Scientist: The target is an acylphosphatase from Pseudomonadota: MTTHTDTCRRFIVTGRVQGVWYRASTQDQAQSLGLRGQVRNCPDGRVEVIACGAPEALKALEAWLWDGPAEARVRSVDSSPADDPSHPDFVIA

The starting binder is a nanobody, numbered sequentially along its chain: QVQLQESGGGLVQAGGSLRLSCAASGSPISDYHTTWYRQAPGKQREWVATMMRRRGDIYASSVEGRFTLSRDNAKNTVYLQMNSLKPEDTAVYYCNLFDGGGKYWGQGTQVTVSS

Folding the sequences together gives this model.
């Protein structure tokens, strides 16, 4: 159930970010922050994150995405507004 | 295996300060993102602040400007300096270390802020 205070953001992550546990780590971090949404690998090598929740939690997730798991090498994180994907939790898509 | 111990909690009057410590053993604390959470009775655990492994620190808006993270690598310890404390800051504070592969939690330290 989406609260009236939820905001949804899309983050596009570039770099060495596939094959390094990025999606699983993102799911774990997002759940710890109380966020819902999804993370997926894009065919072009990017990772797309759509996260919904409190603005403060989204700020924390964005900062984490720049660092990621130990083997990731993040080149950029681009943030934009997103439509709500209507997941009740945070899933790997 | 990494072990964590939080310390530095206690009873303090509103407007006062405390410094919490998250001491690690078994691995360098600088290899991890270090996050502080807090939980008041009957409430969900709330994110407070994160010291990123390779980026700057980030804070929840409710504590920004009042709380400051720092690290002493020689003591393998991350600190949370809490200034201008309010009764709303009363909670058990937990330290979490996370590197993407594993998570480690301490047992928590109680902070009580009286009016």
């Amino acid at each position: 159930m989406t609260t009236h205070t939820d905001t949804c953001r899309r983050f596009i992550v570039t770099g060495r970010v596939q094959g390094v546990w990025y999606r699983a780590s993102t799911q774990d971090q997002a759940q710890s922050l109380g966020l819902r949404g999804q993370v997926r690998n894009c065919p072009d090598g990017r990772v797309e994150v759509i996260a919904c929740g409190a603005p403060e939690a989204l700020k924390a997730l964005e900062a984490w995405l720049w660092d990621g798991p130990a083997e990731a090498r993040v080149r950029s994180v681009d943030s934009s507004p997103a439509d709500d994907p209507s997941h009740p939790d945070f899933v790997i898509a | 295996q990494v072990q964590l111990q939080e310390s530095g909690g206690g009873l303090v009057q509103a407007g006062g300060s405390l410094r919490l410590s998250c001491a690690a053993s078994g691995s360098p604390i600088s290899d991890y993102h270090t996050t502080w959470y807090r939980q008041a009775p009957g409430k969900q655990r709330e994110w407070v602040a994160t010291m990123m492994r390779r980026r700057g620190d980030i804070y929840a808006s409710s504590v920004e400007g009042r709380f400051t993270l720092s690290r002493d690598n020689a003591k393998n310890t991350v600190y949370l300096q809490m200034n201008s404390l309010k009764p709303e800051d009363t909670a058990v504070y937990y330290c979490n270390l996370f590197d993407g592969g594993g998570k480690y939690w301490g047992q928590g330290t109680q902070v009580t802020v009286s009016s």

Colleague: All structures and binding outcomes here are predictions from modeled complexes, not measurements.

Scientist: What happens to predicted binding if we go with R54K and F98A?

Colleague: It gets weaker. The binder keeps a positive charge in CDR2 and loses an aromatic ring in CDR3. Neither version settles into a reliable position on the target, so contacts can't explain the drop.

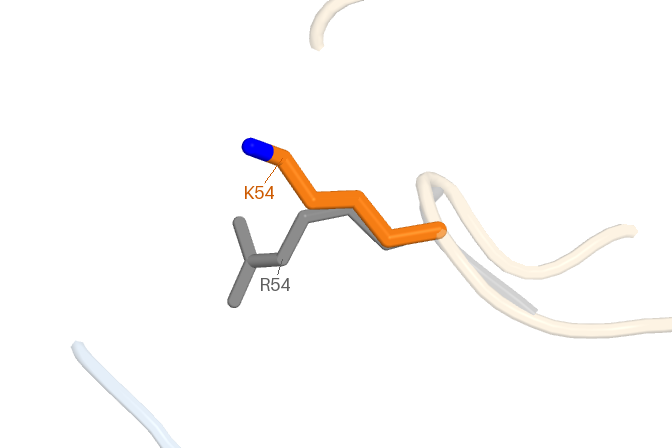
R54K with the old binder overlaid on the new pose; close-ups show old side chains gray, new ones orange and target residues blue, though none is near enough here. Here and below, any dashes link polar atoms that lie close in one sampled model; the discussion ignores those that don't recur across predictions.

Scientist: With R53W and R55I, is the binder predicted to become less sticky?

Colleague: Yes, less sticky. Two CDR2 arginines give way to hydrophobic side chains, and the placement stays uncertain.

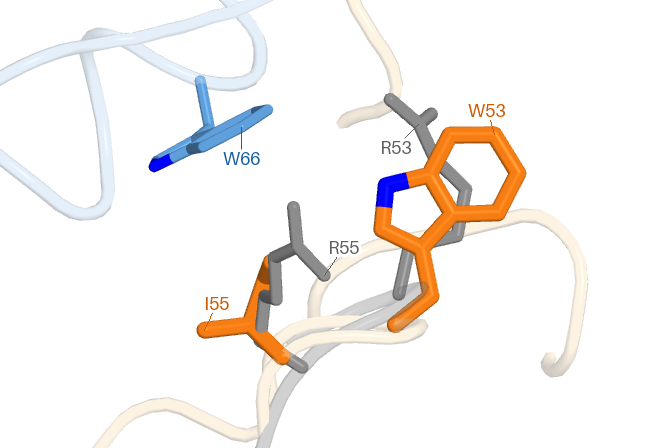
R53W and R55I near target W66, with the old binder overlaid on the new pose.

Scientist: Tell me plainly whether H33F with R54G helps or harms predicted binding.

Colleague: It harms it. CDR1 gains a nonpolar ring and CDR2 trades an arginine for flexibility, but no dependable interface emerges.

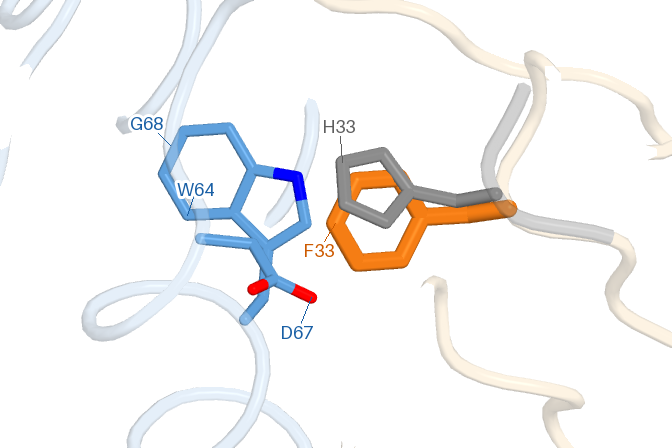
H33F with target W64, D67 and G68.

Scientist: What do the predictions make of R53V, R55E and F98Y?

Colleague: Binding weakens. CDR2 loses one positive charge and has another reversed, while the CDR3 ring gains a hydroxyl. The pose is too uncertain to assign blame.

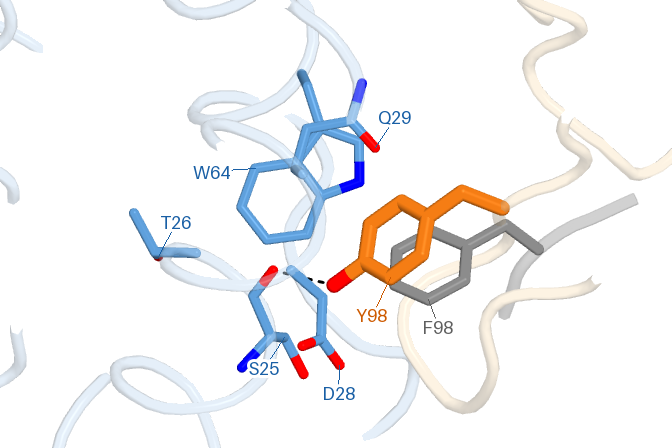
F98Y with target S25, D28, Q29 and W64.

Scientist: Do R53L and I58W make the modeled binder less sticky?

Colleague: Yes. Both add hydrophobic surface to CDR2, yet the binder still has no clear resting place.

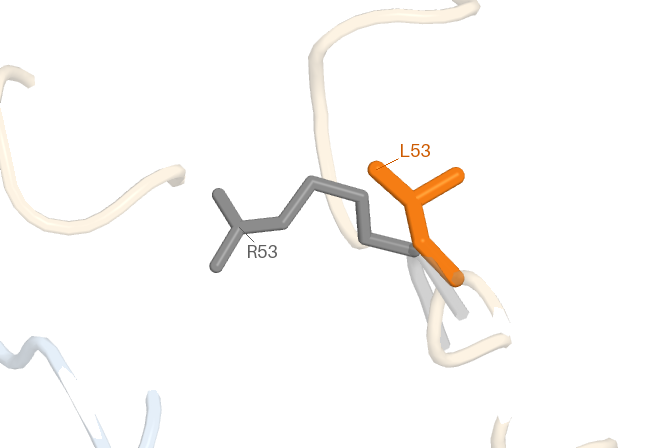
R53L with the old binder overlaid on the new pose and no target residue close enough to draw.

Scientist: Do F98W, D99F and G100S help or harm?

Colleague: They harm predicted binding. CDR3 becomes more aromatic and loses an acid and a glycine, with no trustworthy contacts to interpret. The starting design remains the parent sequence.

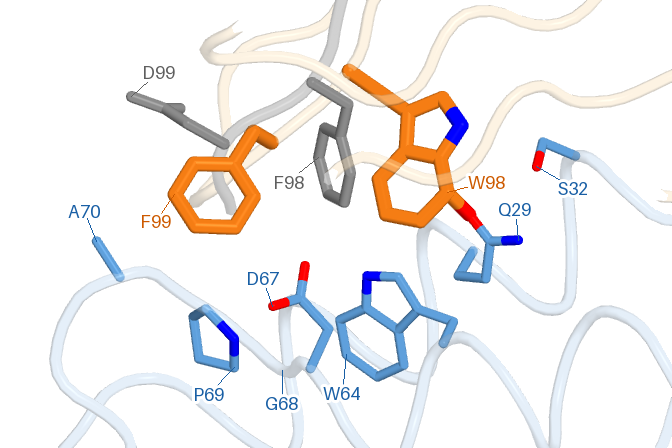
F98W and D99F with target Q29, S32, W64 and D67.

Scientist: What happens if we go with H33I and G100S?

Colleague: Predicted binding improves greatly, and a well-defined pose appears. The binder's I33 rests against the target's W64, while S100 only grazes target S25 and P69. A branched hydrocarbon plausibly suits that tryptophan better than polar histidine does. Serine may also steady CDR3, though it was present in the previous round's weaker variant. Neither mutation gets sole credit, and both enter the parent sequence.

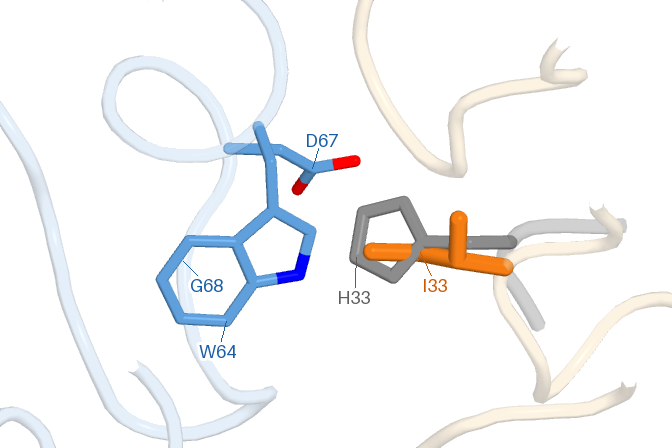
H33I with target W64, D67 and G68.

Scientist: With M52I and F98R, does the binder become less sticky?

Colleague: Yes, much less in the prediction, and the defined pose is lost. In the parent sequence, CDR2's M52 lies against target W64 and D67, and F98 against target S25, D28 and W64. Branching at 52 or a charge at 98 could disturb the fit around that tryptophan.

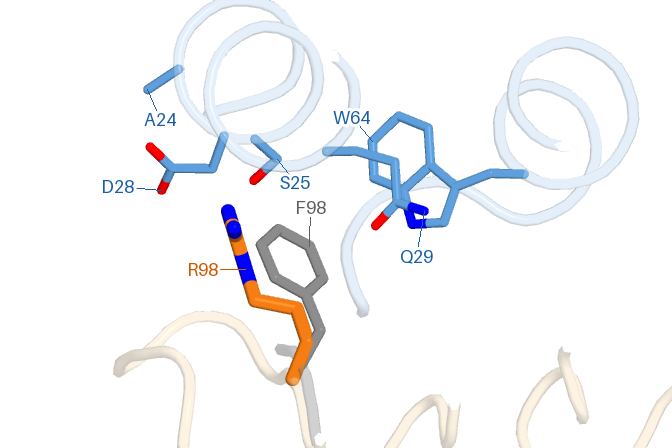
F98R with target S25, D28, Q29 and W64, the variant overlaid on the earlier pose.

Scientist: Plainly, do R55W and Y59W help or harm?

Colleague: They harm predicted binding badly, leaving no reliable pose. The binder's R55 lies along target W66 and hydrogen-bonds to its backbone, which a tryptophan may be unable to reproduce. The binder's Y59 bonds to target K59 through its own backbone, so any effect of the larger ring there is probably indirect.

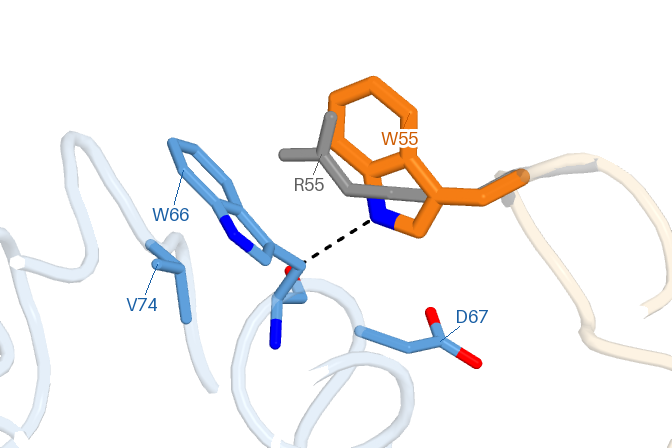
R55W with target W66, D67 and V74.

Scientist: What happens with M52L, R55G and D99Q?

Colleague: Modeled binding gets far weaker, and the placement becomes uncertain. Glycine has no side chain to reach target W66, and leucine may not fit against target W64 and D67 as flexible methionine does. The binder's D99 has no steady contact to lose.

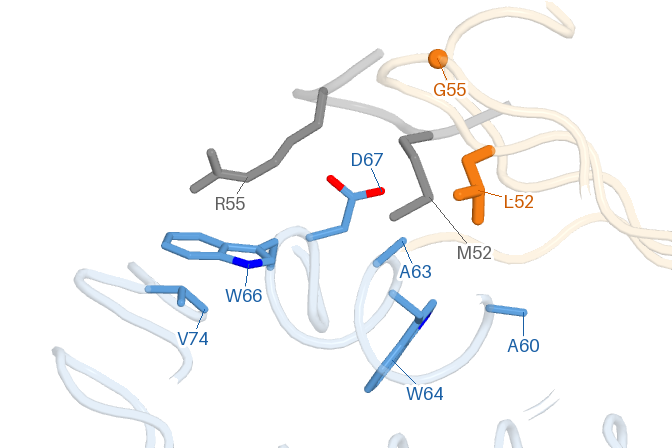
M52L and R55G with target A63, W64, W66 and D67.

Scientist: Is the binder less sticky with I33V, R53L and R54H?

Colleague: Yes, it's predicted to be less sticky, and it sits differently. In the parent sequence, R53 and R54 both form salt bridges and backbone hydrogen bonds with target D67. R53 also bonds to the backbone of target G68, and R54 to that of target P69 and A72. Their replacements make no steady contact, and V33 meets target W66 instead of W64. Losing that polar network probably lets the binder shift.

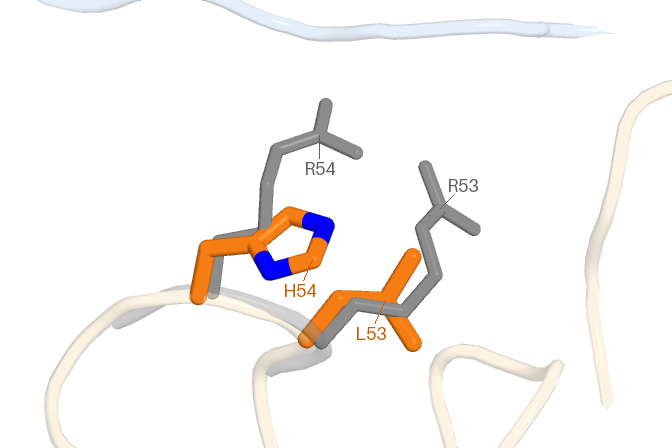
R54H and R53L with the old binder overlaid on the new pose and no target residue close enough to draw.

Scientist: Tell me whether M52L and R55G, without D99Q, help or harm.

Colleague: They do great harm to predicted binding, again with no settled pose. So D99Q isn't needed for the loss. Disturbing the contacts with target W64, W66 and D67 seems enough, though the two mutations can't be separated.

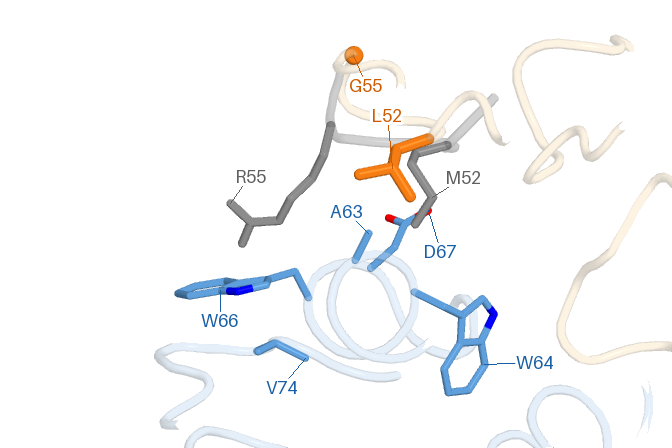
M52L and R55G with target A63, W64, W66 and D67.

Scientist: What happens if we go with I33V and I58V?

Colleague: Predicted binding improves, and both join the parent sequence. Each side chain is one carbon smaller. The binder's V33 still meets target W64, while V58 keeps its contact with target A63 and gives up A60. Trimming may let the surfaces sit more comfortably, but the contacts don't explain the gain.

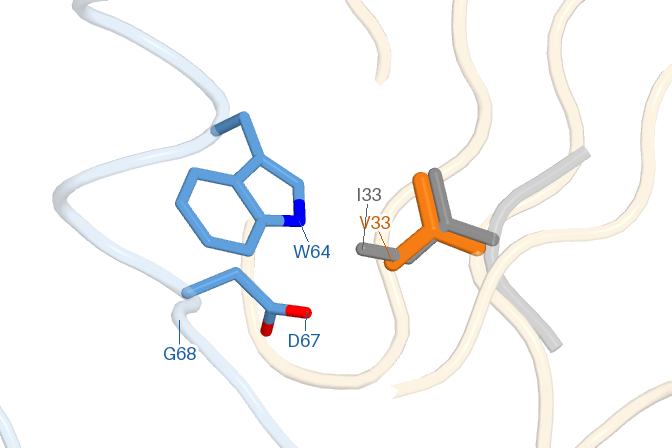
I33V with target W64, D67 and G68.

Scientist: Do M52I, Y59D and S100L make the binder less sticky?

Colleague: Yes, far less in the model, and its position becomes unreliable. The binder's M52 had been touching target A63, W64 and D67, and every replacement tried there accompanies a large loss, though never alone. Y59D also puts an acid where the binder's backbone meets target K59, and S100L adds bulk where serine skims target W21, S25, P69 and E71. Any of them could contribute.

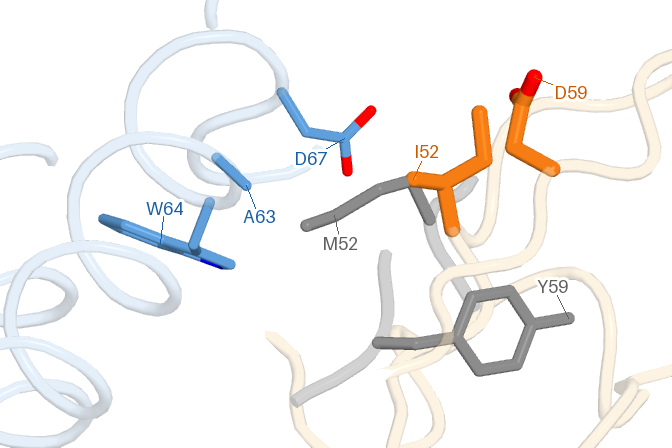
M52I and Y59D with target A63, W64 and D67, the variant overlaid on the earlier pose.

Scientist: Do V33I, F98L and K103N help or harm?

Colleague: They help predicted binding, and all three are carried forward. The restored I33 reaches target D67 as well as W64. L98 keeps phenylalanine's contacts with target D28 and Q29 but leaves S25 and W64. N103, like the lysine, only brushes target D28 and S32. Elsewhere, the binder's S100 now rests on target W21, and its W105 on target S32. CDR3 may be seated better, but no single mutation can be credited.

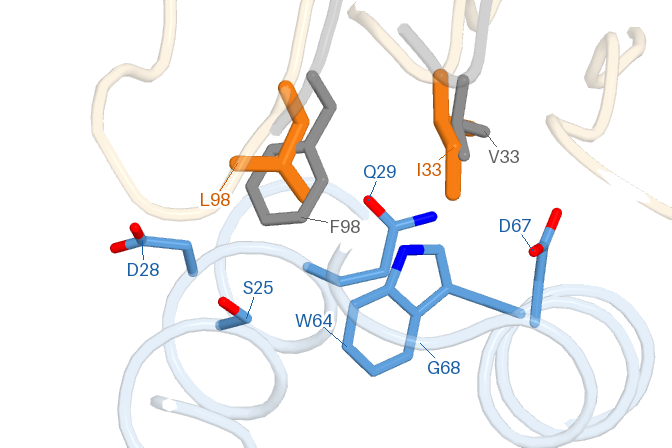
F98L and V33I with target S25, D28, Q29, W64 and D67.

Scientist: What happens with T34A and L98F?

Colleague: Nothing really; predicted binding is roughly unchanged, and the parent sequence stays. The binder's position 34 makes no steady contact either way. F98 regains target S25 and W64 without evident benefit, so either hydrophobic side chain seems acceptable, unless T34A masks a difference.

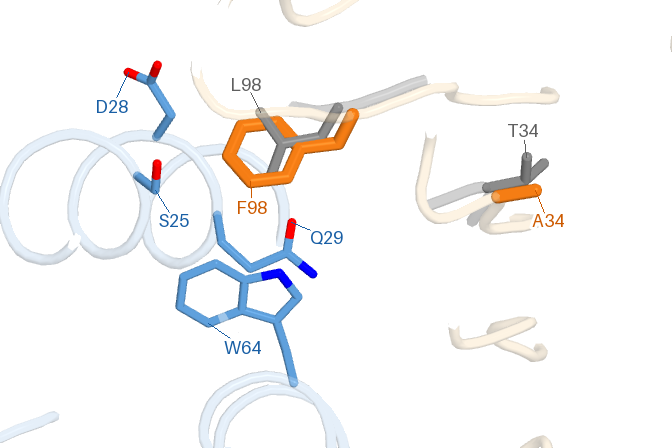
L98F and T34A with target S25, D28, Q29 and W64.

Scientist: With R54A and L98F, does the binder become less sticky?

Colleague: Yes, predicted binding falls sharply. The binder's R54 forms a salt bridge with target D67 and hydrogen-bonds to the backbone of target D67, P69 and A70, whereas alanine hardly reaches D67. S100 also loses its contact with target W21. F98 makes the same contacts as in the previous round, where it seemed tolerated, so losing the arginine is the likely cause.

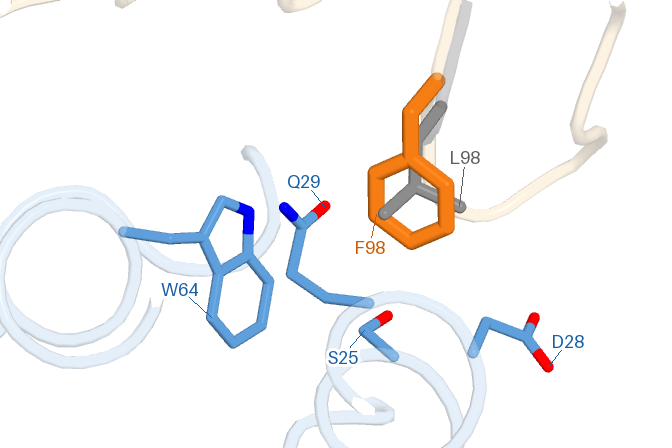
L98F with target S25, D28, Q29 and W64.

Scientist: Which design comes out best overall?

Colleague: The one carrying H33I, I58V, F98L, G100S and K103N. It has a well-defined modeled interface and is predicted to bind far better than the start.

Its sequence is: QVQLQESGGGLVQAGGSLRLSCAASGSPISDYITTWYRQAPGKQREWVATMMRRRGDVYASSVEGRFTLSRDNAKNTVYLQMNSLKPEDTAVYYCNLLDSGGNYWGQGTQVTVSS

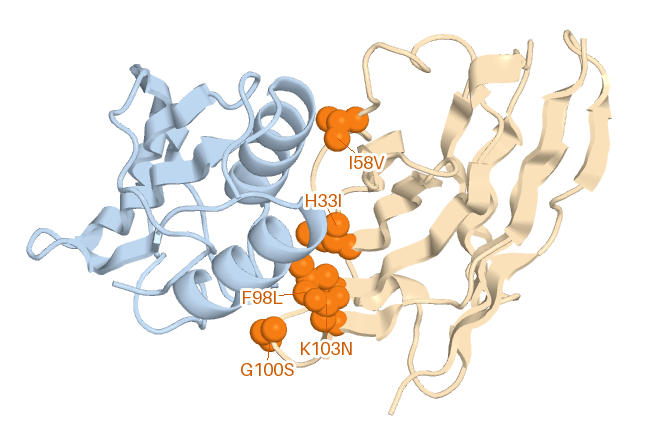
The final complex, with the target pale blue, the binder pale orange and side chains that differ from the start as orange spheres.

Scientist: So what does this target want from a binder?

Colleague: The predictions favor nonpolar contact around the target's W64, supplied by isoleucine or valine at binder position 33 and methionine at 52. Beside it, they favor arginines at binder positions 53 to 55, gripping target D67 and the exposed backbone from W66 to A70. The case is clearest for R54.

The best design also has a compact valine at 58 against target A63, leucine at 98 against target D28 and Q29, where phenylalanine seems to serve too, and a small serine at 100 by target W21. The binder's framework completes the surface: Y37, R45 and W105 meet target S32, W47 lies against target L33, E56, K59 and A60, and S61 hydrogen-bonds to target E56. Those framework positions are never varied, so their preferences are unknown.

The predictions argue against removing the CDR2 arginines, replacing M52 with a branched side chain, or putting a charge at binder position 98, although each warning comes from combined mutations. Added aromatic bulk brings no predicted gain in these rounds, while the improvements come with modest aliphatic and small polar side chains.